Nanobody variants against a protein adenylyltransferase

The target is a protein adenylyltransferase, or possibly one domain of it: MYVIETLRRHGKEIRERFSVRRMGVFGSYARGDQREGSDVDILVEFDKPTFDNFMDLSIYLKDLLGKEVDLVTPNSLSPYIRPMVEKEVVWCG

The starting nanobody, numbered sequentially along its chain: EVQLVESGGRLVRTGGSLRLSCAASGFISSIFGMGWFRQAPGKEREVVAAILLRTGSYWHADSVKGRFTISRDNAKNTVYLQMNSLKPEDTAVYYCAALAILPRTGEPVMYWGQGTQVTVSS

This is the structural model for those sequences.
């Protein structure tokens, strides 16, 4: 399964259902060095972050990708790692 | 069935710190994520923070960014809310919530605790 391609294909649904402004992949799946069982690291910017949007998107992505998802928002990134994440992120829409 | 019990709410002074705990029991293997909500007098209930139990992914509302931290101890089936630099505006009943995924249907179900009062005096 091609994670980034799959996310791009579903981008309109993701943006509309979960109030996502944009979403990207970082970490091992962005670099292409993932191991079997690696969590998919996803950076998400919500227009309006809510408990429901966070949880429902996480459930949706787990089902869509068949993989565990580490869903991260910009305000959860430390200042020390944020530049590295922003440099490597591959935006899916 | 999942049961949630909050503890730790009390009166503290402005600028103080407080740690809330939420212990989960019952069918805890079904819990996908947990969170903290609060409701101040005369206001709507609002989310404070959320965490996914499997990965530890979390977020918190902008109003508490930099001051509150959600965390988990999976061995004790407990989540915490560490509250620092408390302000009178943080005065509210704090509720623990859990989102469980029913194993037979895949249906998400929300469970709520009874709430714990936090009062921040000037």
């Amino acid at each position: 399964m091609y994670v980034i391609e799959t996310l791009r294909r579903h981008g309109k649904e993701i943006r509309e259902r979960f109030s996502v402004r944009r979403m990207g992949v970082f970490g091992s799946y962005a670099r292409g060095d993932q191991r079997e069982g690696s969590d998919v690291d996803i950076l998400v910017e919500f227009d309006k972050p809510t408990f429901d949007n966070f949880m429902d998107l996480s459930i949706y992505l787990k089902d869509l990708l068949g993989k565990e998802v580490d869903l991260v928002t910009p305000n959860s990134l430390s200042p020390y790692i944020r530049p590295m994440v922003e440099k490597e992120v591959v935006w899916c829409g | 069935e999942v049961q949630l019990v909050e503890s730790g709410g009390r009166l503290v002074r402005t600028g103080g710190s407080l740690r809330l705990s939420c212990a989960a029991s019952g069918f805890i293997s079904s819990i996908f994520g947990m969170g903290w909500f609060r409701q101040a007098p005369g206001k709507e209930r609002e989310v404070v923070a959320a965490i996914l139990l499997r990965t530890g992914s979390y977020w918190h509302a902008d109003s508490v960014k930099g001051r509150f931290t959600i965390s988990r101890d999976n061995a004790k089936n407990t989540v915490y809310l560490q509250m620092n630099s408390l302000k009178p505006e943080d005065t509210a009943v704090y509720y623990c919530a859990a989102l469980a995924i029913l194993p037979r249907t895949g249906e998400p179900v929300m469970y709520w605790g009874q709430g714990t009062q936090v009062t921040v005096s000037s």

All structures and binding outcomes here are computed predictions, not laboratory measurements.

The first design puts glutamate in place of Leu52 in the binder's CDR2, and computed binding goes down sharply. The leucine rests against the target's helical Phe54, Met55 and Ser58, while the glutamate variant cannot be placed reliably. Burying a charge on this largely nonpolar patch is probably costly.

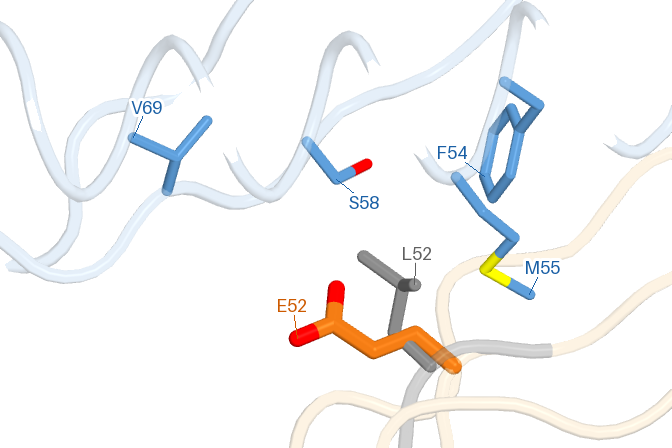
Glutamate in place of Leu52, with the old side chain gray, the new one orange, and target Phe54, Met55, Ser58 and Val69 blue. Only one of the repeated predictions is pictured each time, with dashes for its possible hydrogen bonds; only those that persist from model to model count as bonds in the text.

Lysine in place of Ser57, also in the starting design's CDR2, gives a large predicted loss. The serine hydrogen-bonds to the target's Asp70 and Leu71 backbone. Lysine might seem a natural partner for aspartate, but no dependable complex emerges, perhaps because it is too long to fit against this strand.

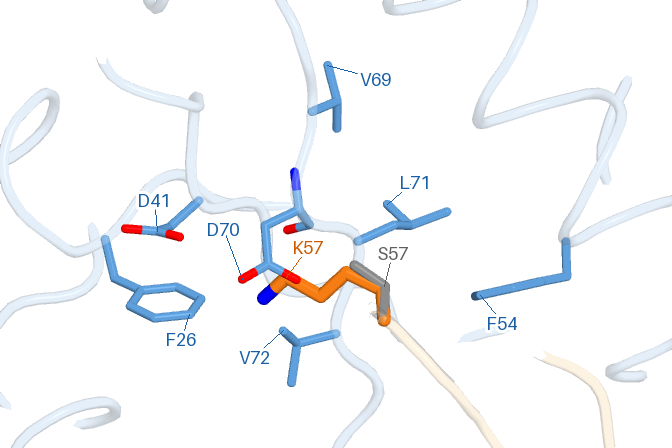
Lysine in place of Ser57, overlaid on the earlier pose near target Asp70, Leu71 and Val72.

The next design has threonine in place of Tyr58 in CDR2 and lysine in place of Leu99 in CDR3. Computed binding goes up. Lys99 keeps the leucine's contacts with target Phe51 and Met55 and adds salt bridges to target Asp52 and Asp56, as suits a hydrocarbon stem with a charged tip. Thr58 stops packing against target Ser76 but keeps a backbone hydrogen bond to it. Neither mutation can take the credit alone, and both carry forward in the new running best.

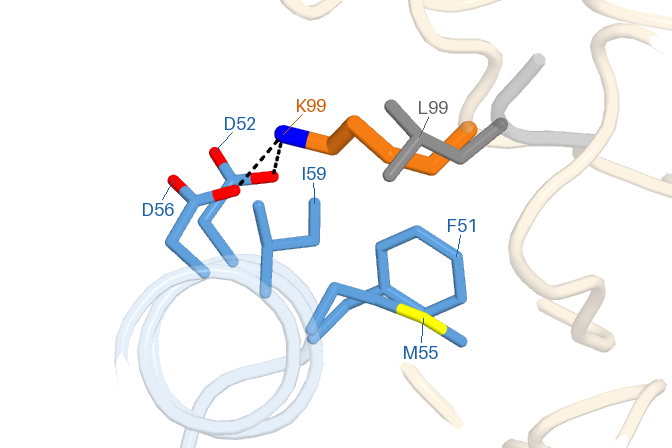
Lysine in place of Leu99, with target Phe51, Asp52, Met55 and Asp56.

With histidine in place of Ser57 in CDR2, the nanobody is expected to be a weaker binder. The ring reaches target Val72 and hydrogen-bonds to target Ser76, but gives up the serine's bonds to Asp70 and Leu71. The binder's Thr55 and Thr58 also lose hydrogen bonds, suggesting that a larger residue unsettles the loop.

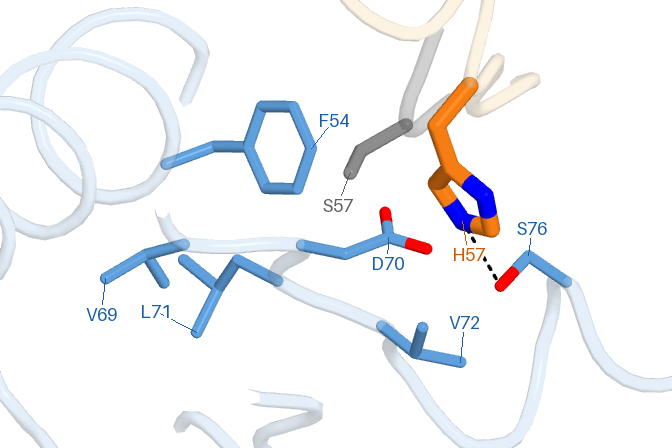
Histidine in place of Ser57, with target Asp70, Leu71, Val72 and Ser76.

Valine in place of Ala50 in CDR2 leaves computed binding about level. Both side chains touch the target's Phe51 and Phe54, and valine also reaches its Met55. There appears to be room for a little more bulk but no reward for it, so the running best keeps alanine.

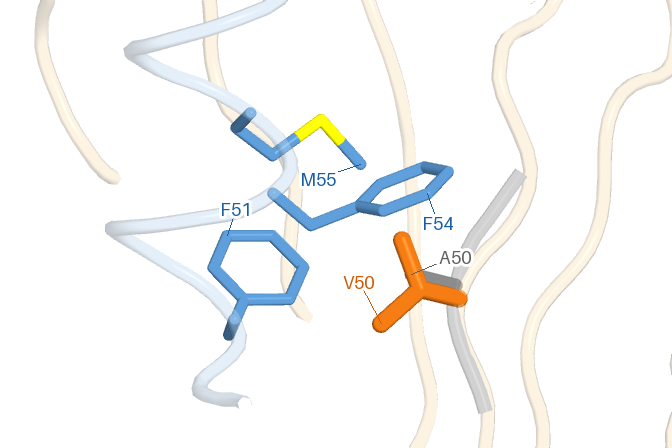
Valine in place of Ala50, with target Phe51, Phe54 and Met55.

Lysines in place of both Leu52 and Arg54 in CDR2 bring a predicted loss. Lys52 retains the leucine's packing and adds a hydrogen bond to the target's Val69 backbone, while Lys54 preserves the arginine's salt bridge to target Glu68. However, the binder's Thr55 and Ser57 lose their bonds to the target's backbone. That, or a charge on the nonpolar patch, may be the cost, though the two mutations cannot be separated.

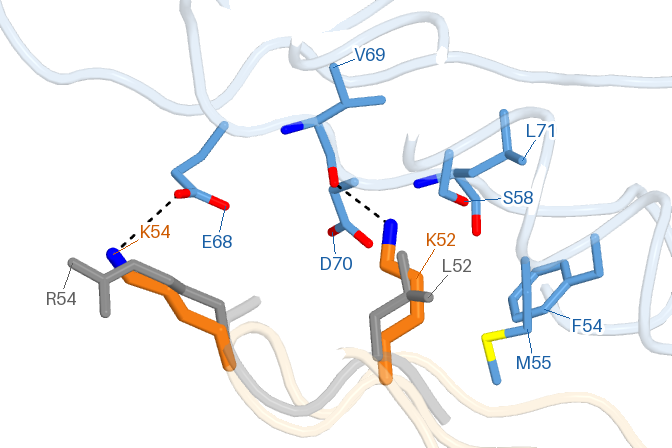
Lysines in place of Leu52 and Arg54, with target Phe54, Met55, Glu68 and Val69.

Asparagine in place of Thr58 in CDR2 yields a predicted gain and joins the running best. The threonine's backbone hydrogen bond to target Ser76 disappears, and asparagine only grazes that residue and target Phe54. Elsewhere, binder Trp59 regains contact with target Thr50, and binder Thr55 loses its bond to target Val69. These contacts do not clearly explain the improvement.

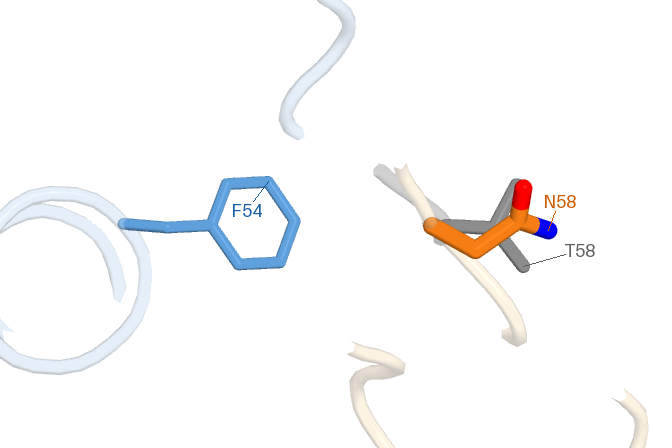
Asparagine in place of Thr58, with target Phe54.

Another design combines methionine in place of Gly35 in CDR1 with glutamine in place of Met110 in CDR3. Computed binding drops steeply. In the running best, Met110 lies against target Phe51 and Gly35 just brushes it; the variant has no trustworthy placement. Crowding around that ring is plausible, but either mutation could be responsible.

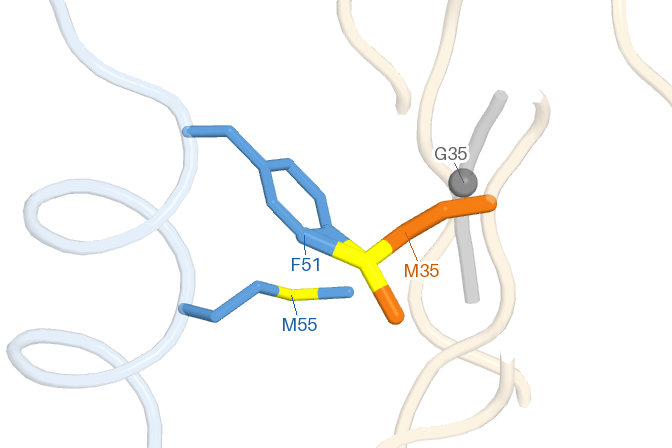
Methionine in place of Gly35, with target Phe51 and Met55.

Alanine in place of Leu52, together with threonine in place of Asn58, is expected to make a much weaker binder. No reliable complex is modelled for this CDR2 pair. Threonine was compatible with an earlier running best, so suspicion falls mainly on alanine, which is probably too short to cover target Phe54 and Met55 as leucine does.

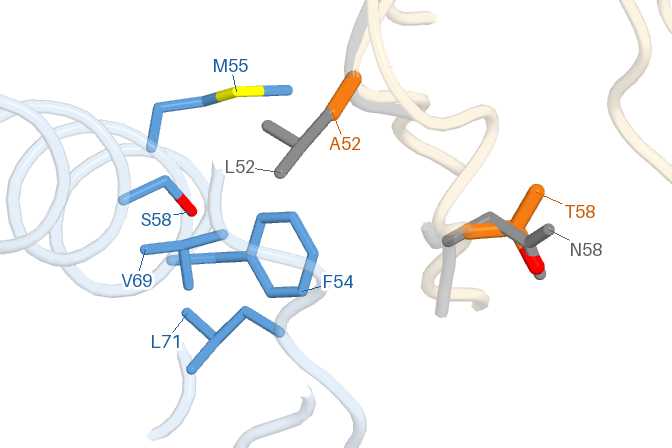
Alanine in place of Leu52 and threonine in place of Asn58, with target Phe54, Met55 and Ser58.

Phenylalanine in place of Ala97 in CDR3 produces a large predicted loss. The new ring packs against target Phe51, which alanine hardly reaches, but the binder's Phe37 and Lys99 lose their hold on that residue, and its Ala50 parts from target Phe54. Despite some new contacts elsewhere, the added bulk seems to displace better packing.

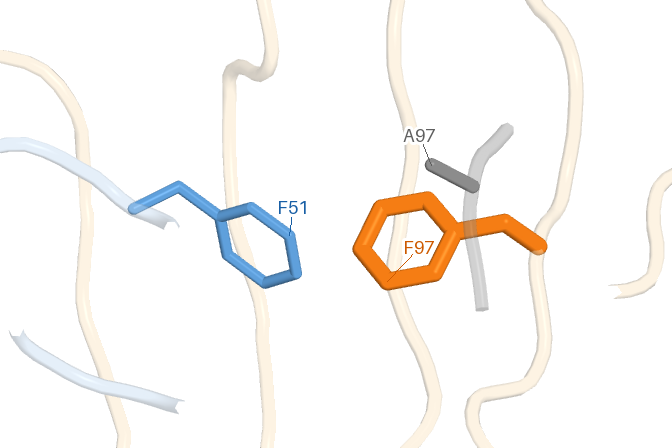
Phenylalanine in place of Ala97, with target Phe51.

With histidine in place of Lys99 in CDR3, computed binding goes far down. Histidine still touches the target's Phe51 and Met55, but the salt bridges to its Asp52 and Asp56 vanish. Since the other contacts hold, this suggests that lysine's reach and charge matter, and a shorter, mostly neutral ring cannot supply them.

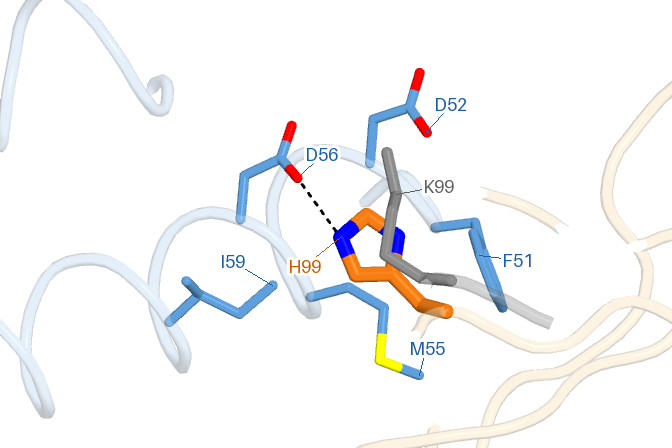
Histidine in place of Lys99, with target Phe51, Asp52, Met55 and Asp56.

A design with valine in place of Gly33 in CDR1 is expected to be a far weaker binder. Glycine makes only glancing contact with target Met55, and the valine variant finds no convincing arrangement on the target. Light contact need not mean spare room: a branched side chain may simply not fit.

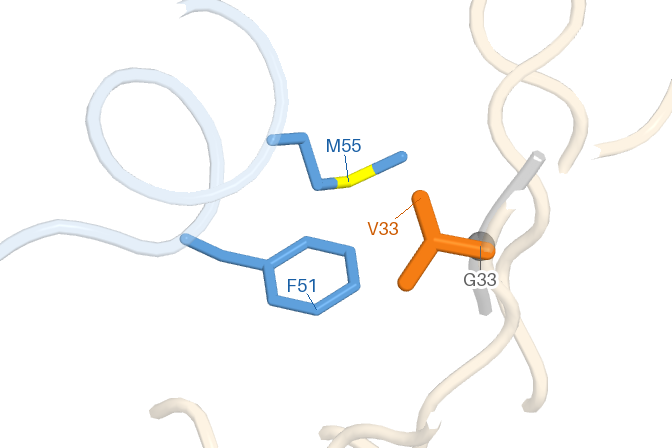
Valine in place of Gly33, with target Phe51 and Met55.

Tyrosine in place of Arg54 and histidine in place of Trp59, both in CDR2, give a heavy predicted loss. Tyrosine keeps the contact with target Glu68 but carries no charge. Tryptophan covers the target's Pro49, Thr50 and Phe54, whereas histidine leaves Thr50 and gains hydrogen bonds to target Pro49, Thr73 and Ser76. These bonds may not repay the loss of a broad ring or a positive charge, and each mutation's share is unknown.

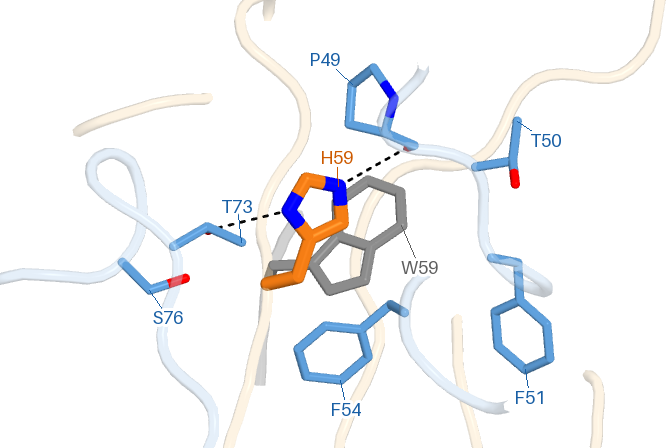
Histidine in place of Trp59, with target Pro49, Thr50, Phe54, Thr73 and Ser76.

Next come glutamate in place of Gly33 in CDR1 and aspartate in place of Leu52 in CDR2. Computed binding falls a long way, and the complex cannot be modelled with confidence. Both original residues sit by target Met55, so the pair probably forces charge onto a nonpolar surface, consistent with the earlier losses at each position.

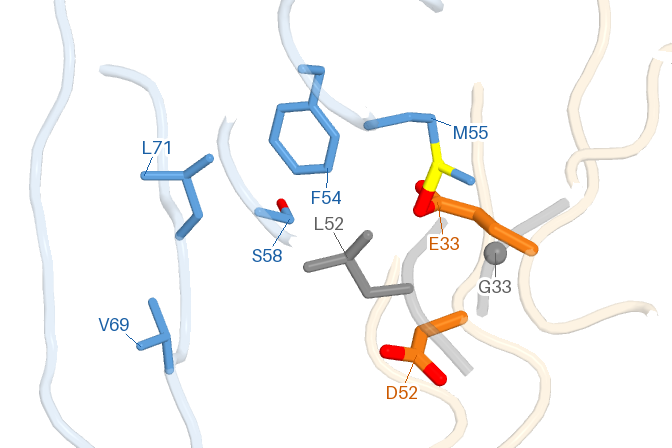
Aspartate in place of Leu52 and glutamate in place of Gly33, with target Phe54, Met55 and Ser58.

Tyrosine in place of Gly33 in CDR1, paired with threonine in place of Lys99 in CDR3, leads to a large predicted loss. The new contacts are too uncertain to read. Tyrosine may collide with the helix near target Met55, and threonine cannot form lysine's salt bridges; either could be enough.

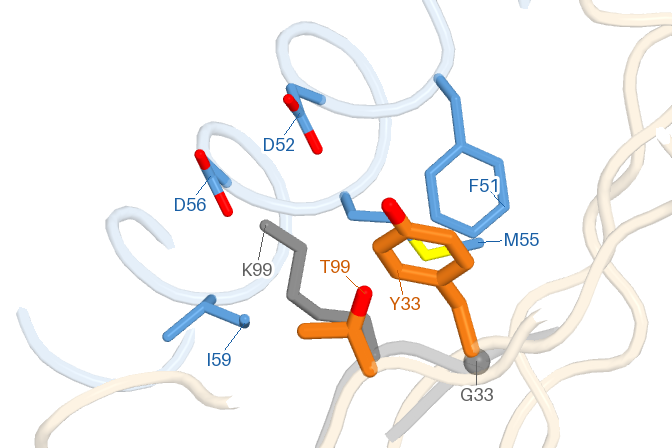
Threonine in place of Lys99 and tyrosine in place of Gly33, overlaid on the earlier pose near target Asp52, Met55 and Asp56.

With threonine in place of Met110 in CDR3, the design is expected to be a stronger binder and becomes the running best. Methionine packs against target Phe51, while threonine only skims it and target Asp52. Binder Ala97 now meets Phe51, and binder Thr55 hydrogen-bonds to target Asp70, although the binder's Val47, Leu52 and Ser57 give up contacts. The smaller residue may let the interface resettle, but the contacts leave the cause open.

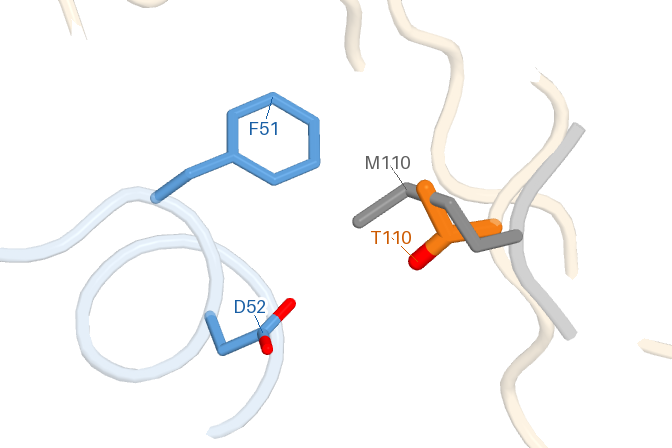
Threonine in place of Met110, with target Phe51 and Asp52.

The best design overall carries Asn58, Lys99 and Thr110, and is predicted to bind far better than the start, with a confidently modelled interface: EVQLVESGGRLVRTGGSLRLSCAASGFISSIFGMGWFRQAPGKEREVVAAILLRTGSNWHADSVKGRFTISRDNAKNTVYLQMNSLKPEDTAVYYCAAKAILPRTGEPVTYWGQGTQVTVSS

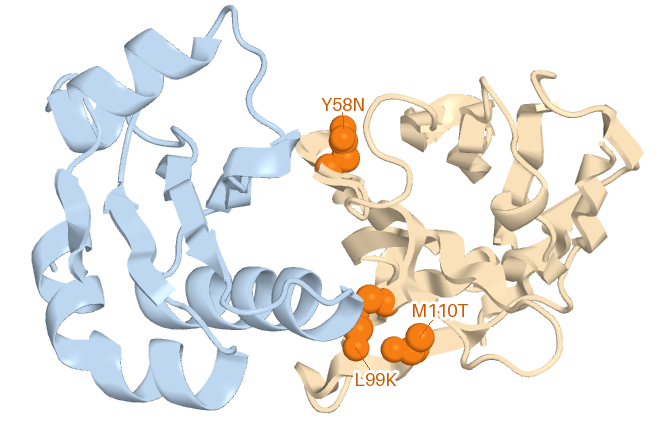
The whole final complex, with the target pale blue, the binder pale orange and side chains that differ from the start as orange spheres.

The predictions favor a binder that covers the target's helical Phe51, Phe54 and Met55 with closely fitting nonpolar side chains, here Phe37, Ala50, Leu52, Trp59 and Ala97, while the binder's Phe32 and Ile101 cover target Ile59. They favor a long, positively charged residue at binder position 99, able to cross that patch and reach target Asp52 and Asp56. Along the neighbouring strand, the binder's small, polar Thr55 and Ser57 hydrogen-bond to target Asp70, and its Arg54 pairs with the target's loop residues Asp39 and Glu68.

At binder positions 58 and 110, asparagine and threonine are preferred despite making little contact. Glycine is the safest choice at 33, and on thinner evidence at 35. The changes to avoid in the binder are charge or a very short side chain at 52, bulk at 57 or 97, and loss of the positive charge at 99.